The site on the target, biphenyl 2,3-dioxygenase from Sphingomonadales, posed a problem of mixed chemistry. Aromatic and aliphatic side chains lay among acidic and basic ones, on a surface built from strands, loops and a short helical stretch. A binder had to cover the greasy groups without stranding polar ones away from water.

The target sequence was: MKVQTDSDSLKPSYIAHFVIRTSRFAQTLRWYKDVLDAREVYRQPGLCFLTFDEEHHRVAIAEEADLRDFDETVAGIDHIALTMKSIAQLADFYERAKSKGILPFWCINHGPTTSLYYKDPNGSRIEFQCDQVSYPGGAAAFFESDEFARNPLGIEFDPEALFSRVRAGEAPEVILARADSLPR

The starting design, a helical minibinder of 92 residues, was: SDAQDQRDEDSAGHQFRMAMWYLRGVESKVEEGDFSAAERRAKYAQAVAALRAHIPRFLRSRPDQLSPRVRRLKRRLARRLARAVDEMARLI

All structures and binding effects here were computed and, however plausible, were not measured. Each mutant was compared with the parent sequence, meaning the best design at that point, and a mutation was carried forward only if it improved predicted binding.

## Mutant R17Q

R17Q left predicted binding essentially unchanged. In the binder's first helix, Arg17 had formed salt bridges with the target's Glu72 and Asp78, whereas the neutral glutamine only grazed Asp78. The arginine had also lain near the target's Arg125, so relief from that repulsion may have offset the lost attraction.

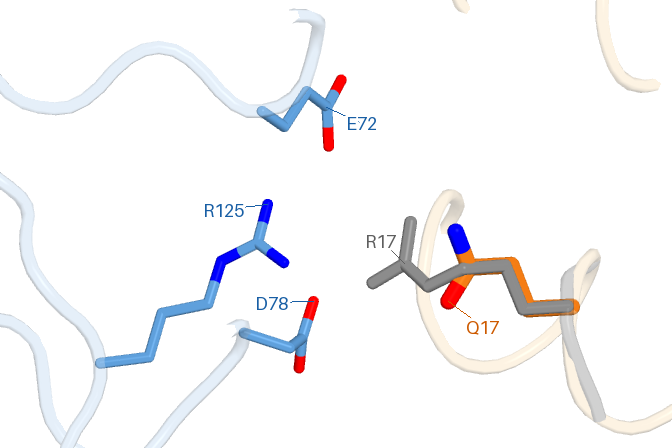
R17Q beside the target's Glu72, Asp78 and Arg125, with the old side chain in gray, the new one in orange and target residues in blue. Only one of the repeated predictions is pictured each time, with dashes for its possible hydrogen bonds; only those that persist from model to model count as bonds in the text.

## Mutant R7E

The R7E mutant was a poorer predicted binder. Near the start of the first helix, Arg7 had rested against the target's Phe105. Glutamate is shorter and oppositely charged, and may have suited that aromatic surface less well, but the mutant could not be placed reliably enough to tell.

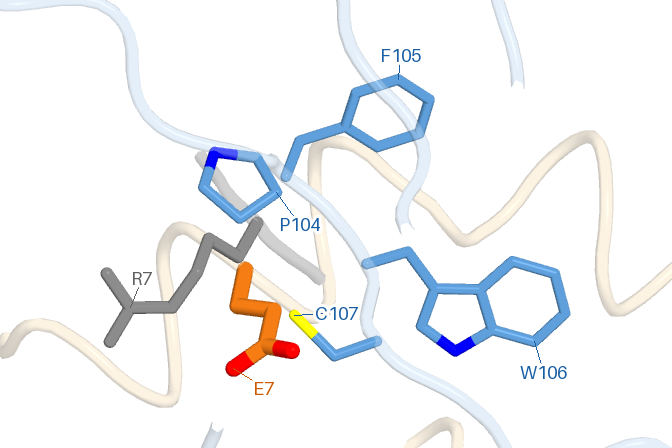
R7E with the target's Pro104, Phe105, Trp106 and Cys107.

## Mutant H14F

With H14F, the design was more likely to bind, by the model. His14, in the first helix, had hydrogen-bonded to the target's Asp78 and lain against Trp106 and Arg125. Phenylalanine gave up the bond but kept the packing and extended it to the target's His79, Phe105 and Tyr117, suggesting that this largely aromatic pocket preferred a nonpolar ring. The binder's Gln15 also gained a hydrogen bond to the target's Glu156. This mutant became the parent sequence.

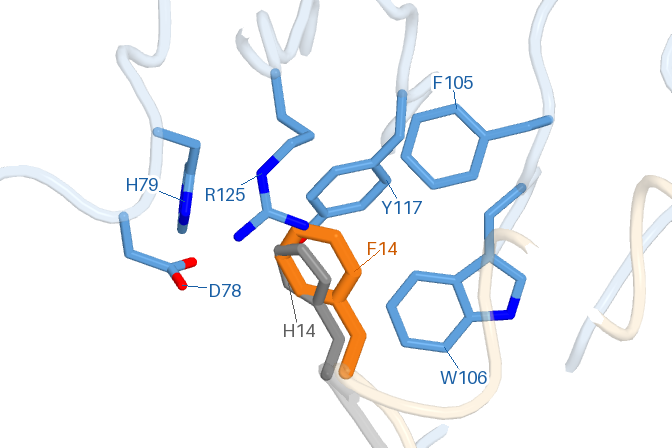
H14F among the target's Asp78, His79, Phe105, Trp106, Tyr117 and Arg125.

## Mutant F14Y

Predicted binding was reduced by F14Y. The added hydroxyl allowed hydrogen bonds to the target's Asp78 and His79, but the ring no longer packed against Phe105, and the binder's Tyr22 lost a hydrogen bond to the backbone of the target's Ala149. As with histidine, polar bonding here apparently did not repay the cost of taking a polar group out of water. Phe14 was retained.

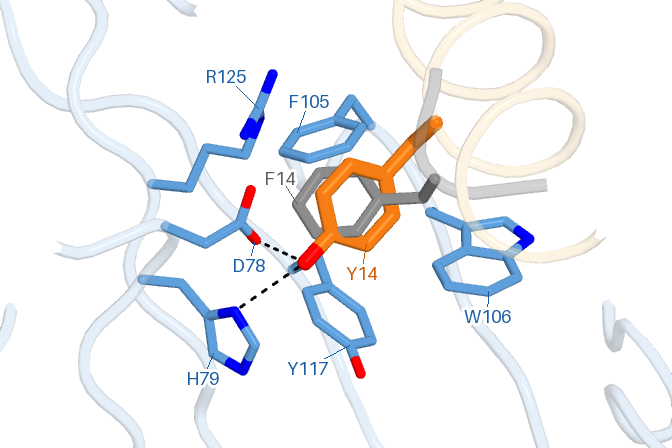
F14Y among the target's Asp78, His79, Phe105, Trp106, Tyr117 and Arg125.

## Mutant S61H

S61H gave a much better predicted binder. Neither serine nor histidine at this loop position made lasting contact with the target. Elsewhere, the binder's Arg7, Ser11 and Trp21 gained packing against the target's Leu103, Phe105 and Asp78, respectively, while its Met18, Tyr22 and Lys29 lost contacts. The loop may have influenced how the helices sat, but the contacts did not explain so large a gain. His61 joined Phe14 in the parent sequence.

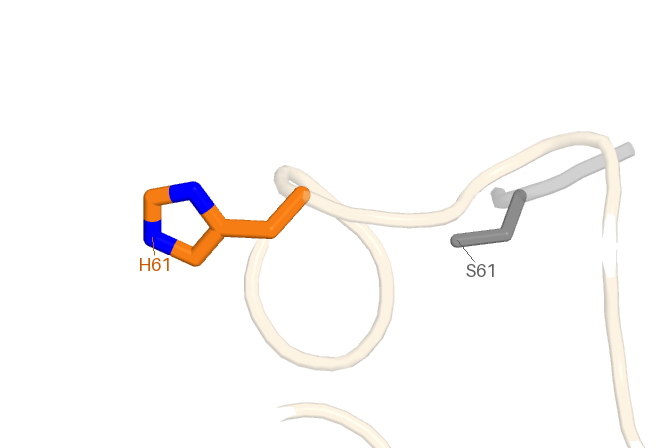
S61H, with the old binder laid onto the new pose and no target residue near enough to be drawn.

## Mutant R57I

R57I made no real difference to predicted binding. Arg57, in the second helix, had formed a salt bridge with the target's Glu156 in the starting design, but by now only brushed it and its neighbours. Isoleucine also just reached Glu156, so there was probably little to lose.

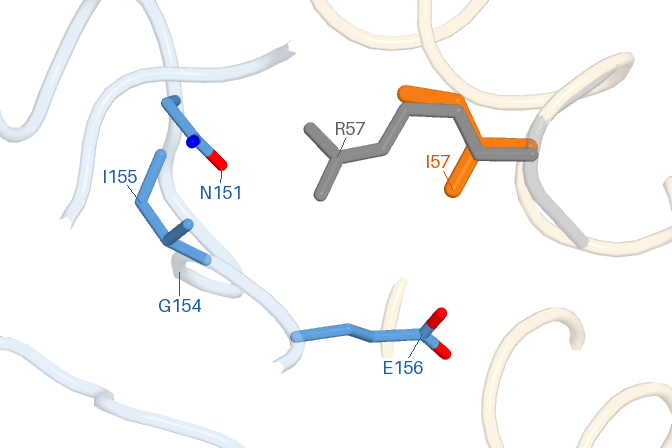
R57I near the target's Asn151, Gly154, Ile155 and Glu156.

## Mutant Y22N

Y22N made the design far less likely to bind, by the model. From the first helix, Tyr22 had covered the target's Phe148 and Pro152, and the small, polar asparagine reached only the proline. The binder's His54, Phe58 and Arg69 lost contacts too. A broad ring seemed necessary to cover this nonpolar patch, and may have steadied the rest of the interface.

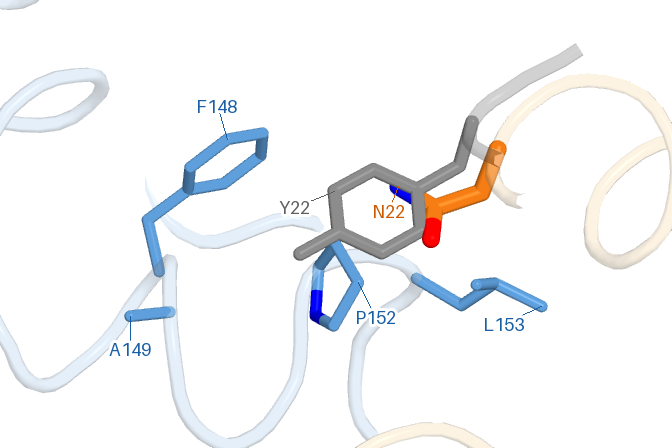
Y22N with the target's Phe148, Ala149, Pro152 and Leu153.

## Mutant R7W

Predicted binding fell sharply with R7W. The binder's Arg7 now lay across the target's Leu103 and Phe105, a surface that might be expected to welcome tryptophan. The rigid indole may have fitted less readily than a flexible chain, although the mutant's position was too uncertain to establish a cause.

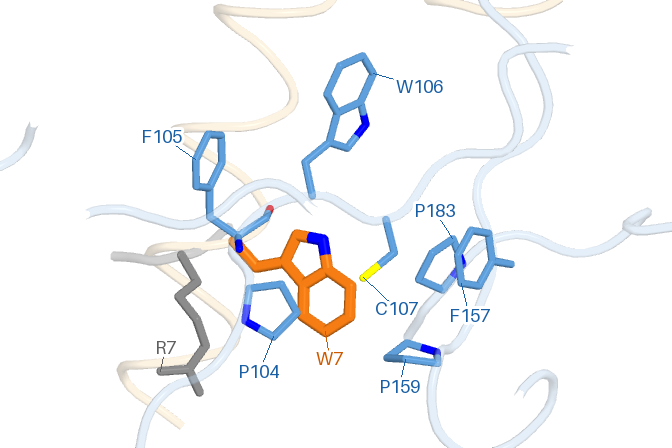
R7W with the target's Pro104, Phe105, Trp106, Cys107, Phe157, Pro159 and Pro183.

## Mutant R57W

R57W produced a much poorer predicted binder. Where arginine had skimmed the target's loop around Glu156, tryptophan packed against the target's Arg184, and the binder's Met18 regained contact with the target's His110. These contacts did not account for the decline. Since isoleucine had been tolerated, bulk was a likelier cause than loss of charge.

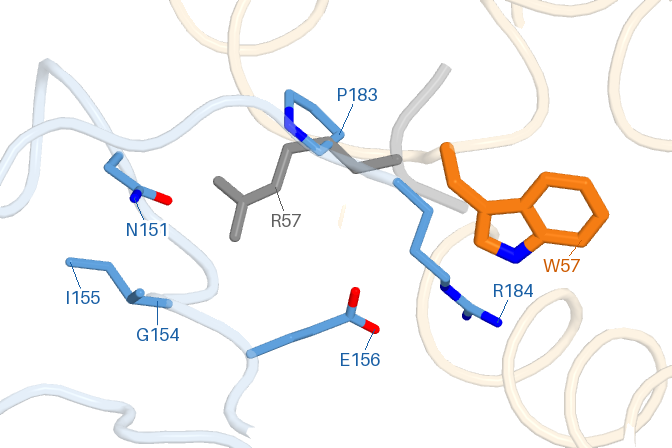
R57W near the target's Asn151, Gly154, Ile155, Glu156, Pro183 and Arg184.

## Mutant S11Y

After S11Y, predicted binding was greatly reduced. Ser11, in the first helix, had sat against the target's Phe105 and Trp106. Tyrosine kept Trp106 but left Phe105, reaching instead to the target's Glu156 and hydrogen-bonding with it. The binder's His61 also bonded to Glu156, while its His54, Phe58 and Arg69 lost contacts. The large ring probably disturbed a close approach that serine had allowed.

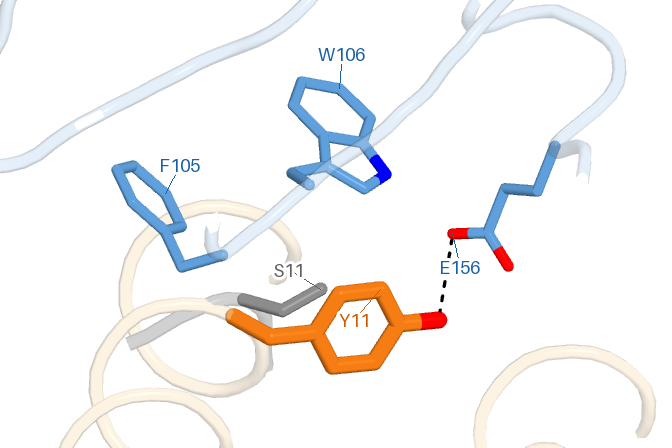
S11Y with the target's Phe105, Trp106 and Glu156.

## Mutant Q15R

The Q15R mutant was much less likely to bind, by the model. Gln15, in the first helix, had packed against the target's Trp106 and Leu153 and hydrogen-bonded to Glu156. Arginine kept that packing and formed a salt bridge with Glu156, yet the binder's Ser11, Trp21 and Phe58 parted from the target's Phe105, Asp78 and Leu153, respectively. Accommodating the longer, charged side chain may have cost more than the ion pair returned.

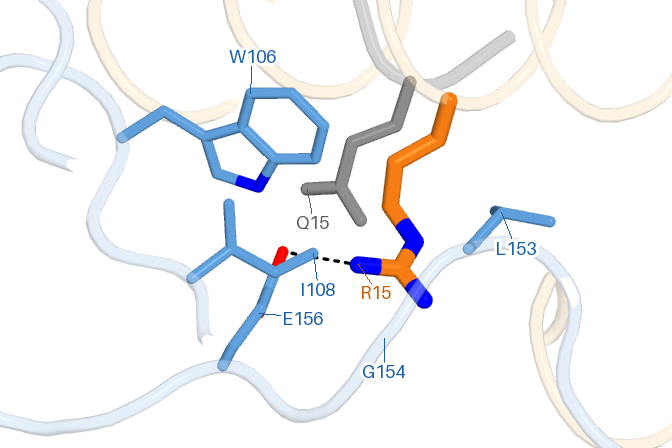
Q15R with the target's Trp106, Ile108, Leu153, Gly154 and Glu156.

## Mutant H54F

H54F improved predicted binding. In the second helix, His54 had packed against and hydrogen-bonded to the target's Asn151, whereas phenylalanine lay against Leu153, a natural partner for a nonpolar ring. The binder's Arg57 took over hydrogen bonding to Asn151 and its Met18 gained the target's His110, although its Phe58 and Arg69 lost contacts. Gaining hydrophobic contact while Asn151 still had a partner plausibly explained the result. Phe54 entered the parent sequence.

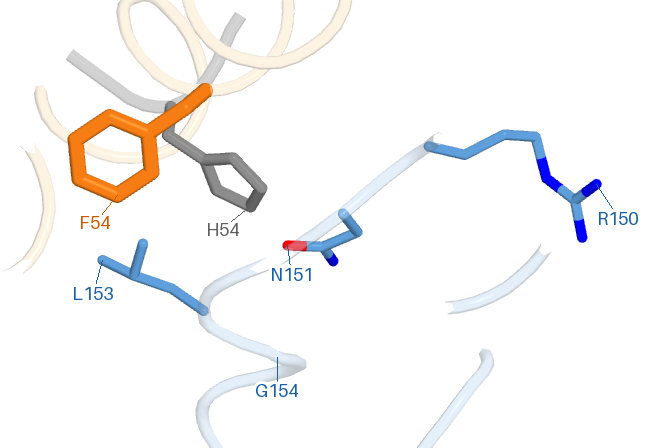
H54F with the target's Arg150, Asn151, Leu153 and Gly154.

## Mutant R60V

Predicted binding stayed about the same with R60V. Neither residue at this binder loop position engaged the target consistently, so the change in size and charge probably mattered little to the interface.

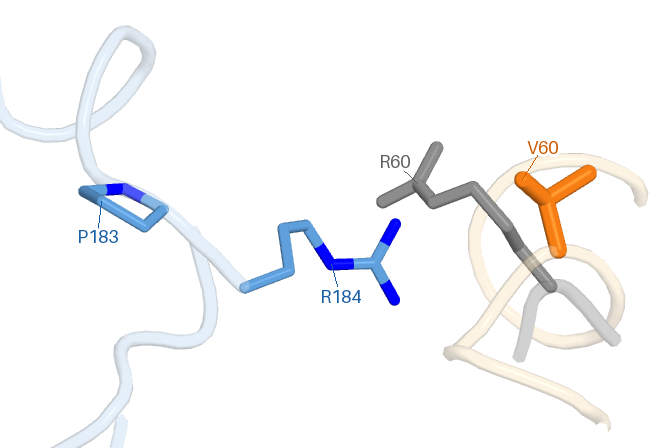
R60V with the target's Pro183 and Arg184.

## Mutant W21Y

W21Y yielded a poorer predicted binder. Trp21, in the first helix, had packed against the target's Asp78, which the smaller tyrosine scarcely reached. The binder's Met18 also lost contact with the target's His110. The breadth of the indole seemed to matter more than aromatic character alone.

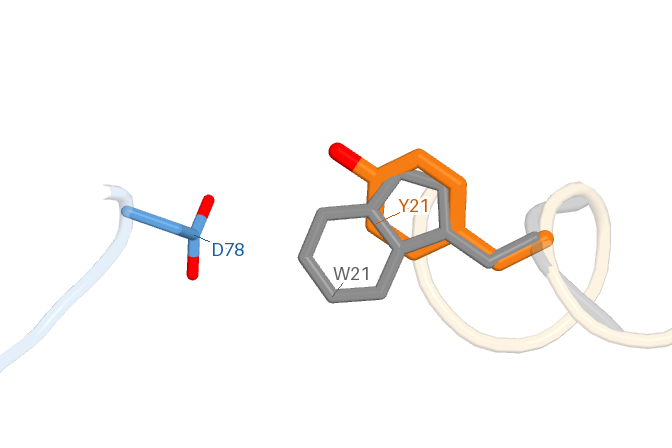
W21Y beside the target's Asp78.

## Mutant A38E

By the model, A38E left the design about as likely to bind as before. Position 38, in the second helix, had no persistent contact with the target as alanine or glutamate, so the new negative charge had no evident partner there.

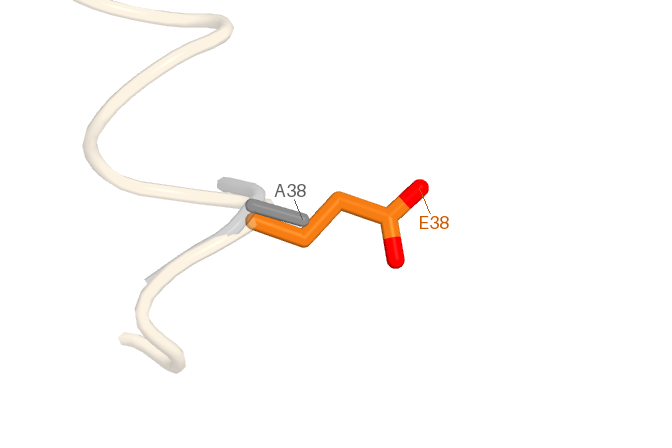
A38E, with no target residue near enough to be drawn.

## Mutant R7V

R7V strongly reduced predicted binding. The binder's Arg7 had spanned the target's Leu103 and Phe105, but valine touched only Phe105. Packing was also lost from the binder's Asp10, Ser11 and Arg17 to the target's Phe105, Trp106 and Glu72, respectively. Valine is short and favors helices poorly, and either property could have loosened this end of the first helix.

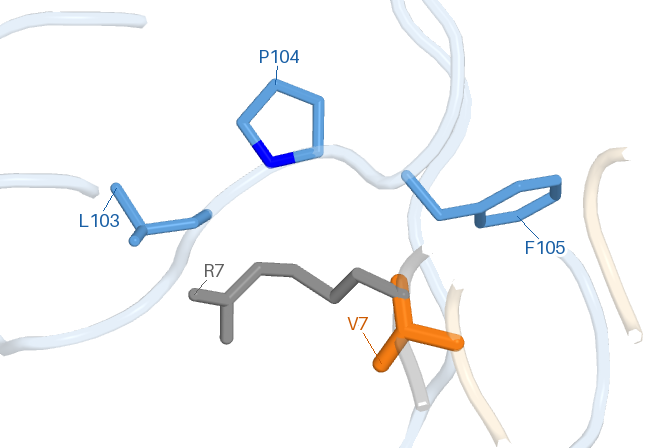
R7V with the target's Leu103, Pro104 and Phe105.

## Mutant E39Q

The E39Q mutant was neither a better nor a poorer predicted binder. Both glutamate and its neutral amide counterpart stayed out of regular contact with the target, suggesting that charge at this second-helix position was unimportant to the interface.

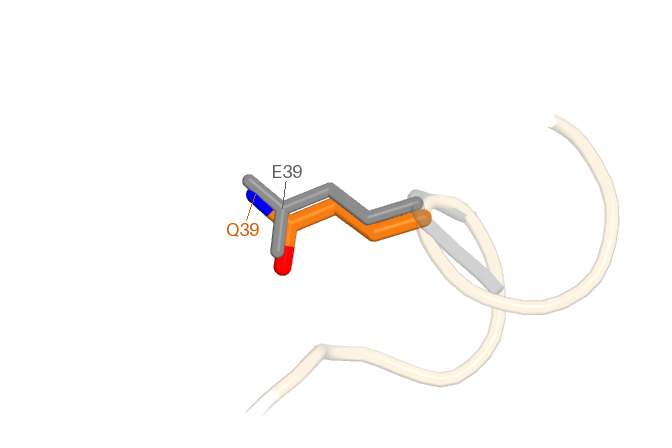
E39Q, with no target residue near enough to be drawn.

## Mutant Q46V

With Q46V, predicted binding was effectively unaltered. Glutamine and valine both packed from the second helix against the target's Ala149, a small contact that apparently did not need the amide. The binder's His61 gained contact with the target's Glu156, to no clear benefit, and Gln46 was retained.

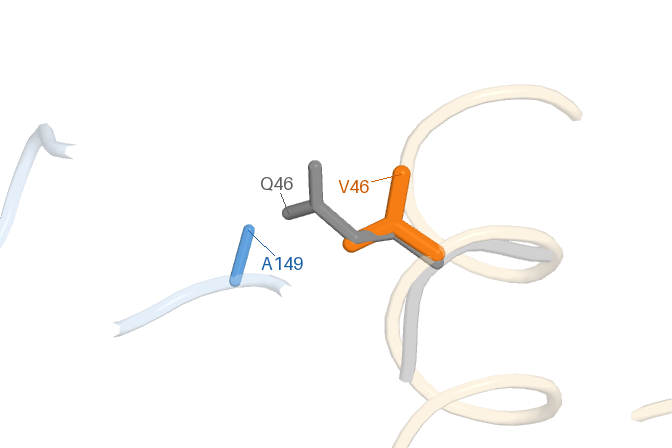
Q46V beside the target's Ala149.

## The resulting design and its interface

The best design overall carried H14F, S61H and H54F. It was a far better predicted binder than the starting design, and its interface was modelled with confidence.

Its sequence was: SDAQDQRDEDSAGFQFRMAMWYLRGVESKVEEGDFSAAERRAKYAQAVAALRAFIPRFLRHRPDQLSPRVRRLKRRLARRLARAVDEMARLI

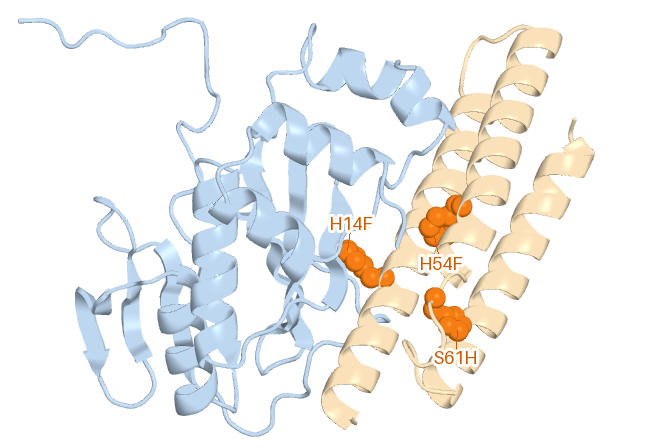
The whole final complex, with the target in pale blue, the binder in pale orange and the side chains that differ from the start as orange spheres.

The predictions favored a binder whose first helix carried most of the interface, with ring side chains fitted to particular patches. Position 14 was best served by phenylalanine, against the target's Phe105, Trp106, Tyr117 and Arg125. Position 22 called for a broad ring over the target's Phe148 and Pro152, and position 21 for tryptophan against its Asp78. From the second helix, phenylalanine at position 54 suited the target's Leu153. The binder's Met18 and Asp10 also contributed contacts, the latter a salt bridge to the target's Lys119, but neither was varied.

Around these, the predictions preferred a long, flexible arginine at position 7 across the target's Leu103 and Phe105, a small residue at 11, and neutral glutamine at 15 beside its Trp106 and Glu156. Histidine was strongly favored over serine at 61, for reasons that remained unclear, while binder positions 17, 38, 39, 46 and 60 tolerated the substitutions tried. The changes to avoid were polar rings at 14, smaller side chains at 21 and 22, large rings at 7, 11 and 57, and shorter side chains at 7. An added hydrogen bond or salt bridge was not favored where it came at the expense of packing.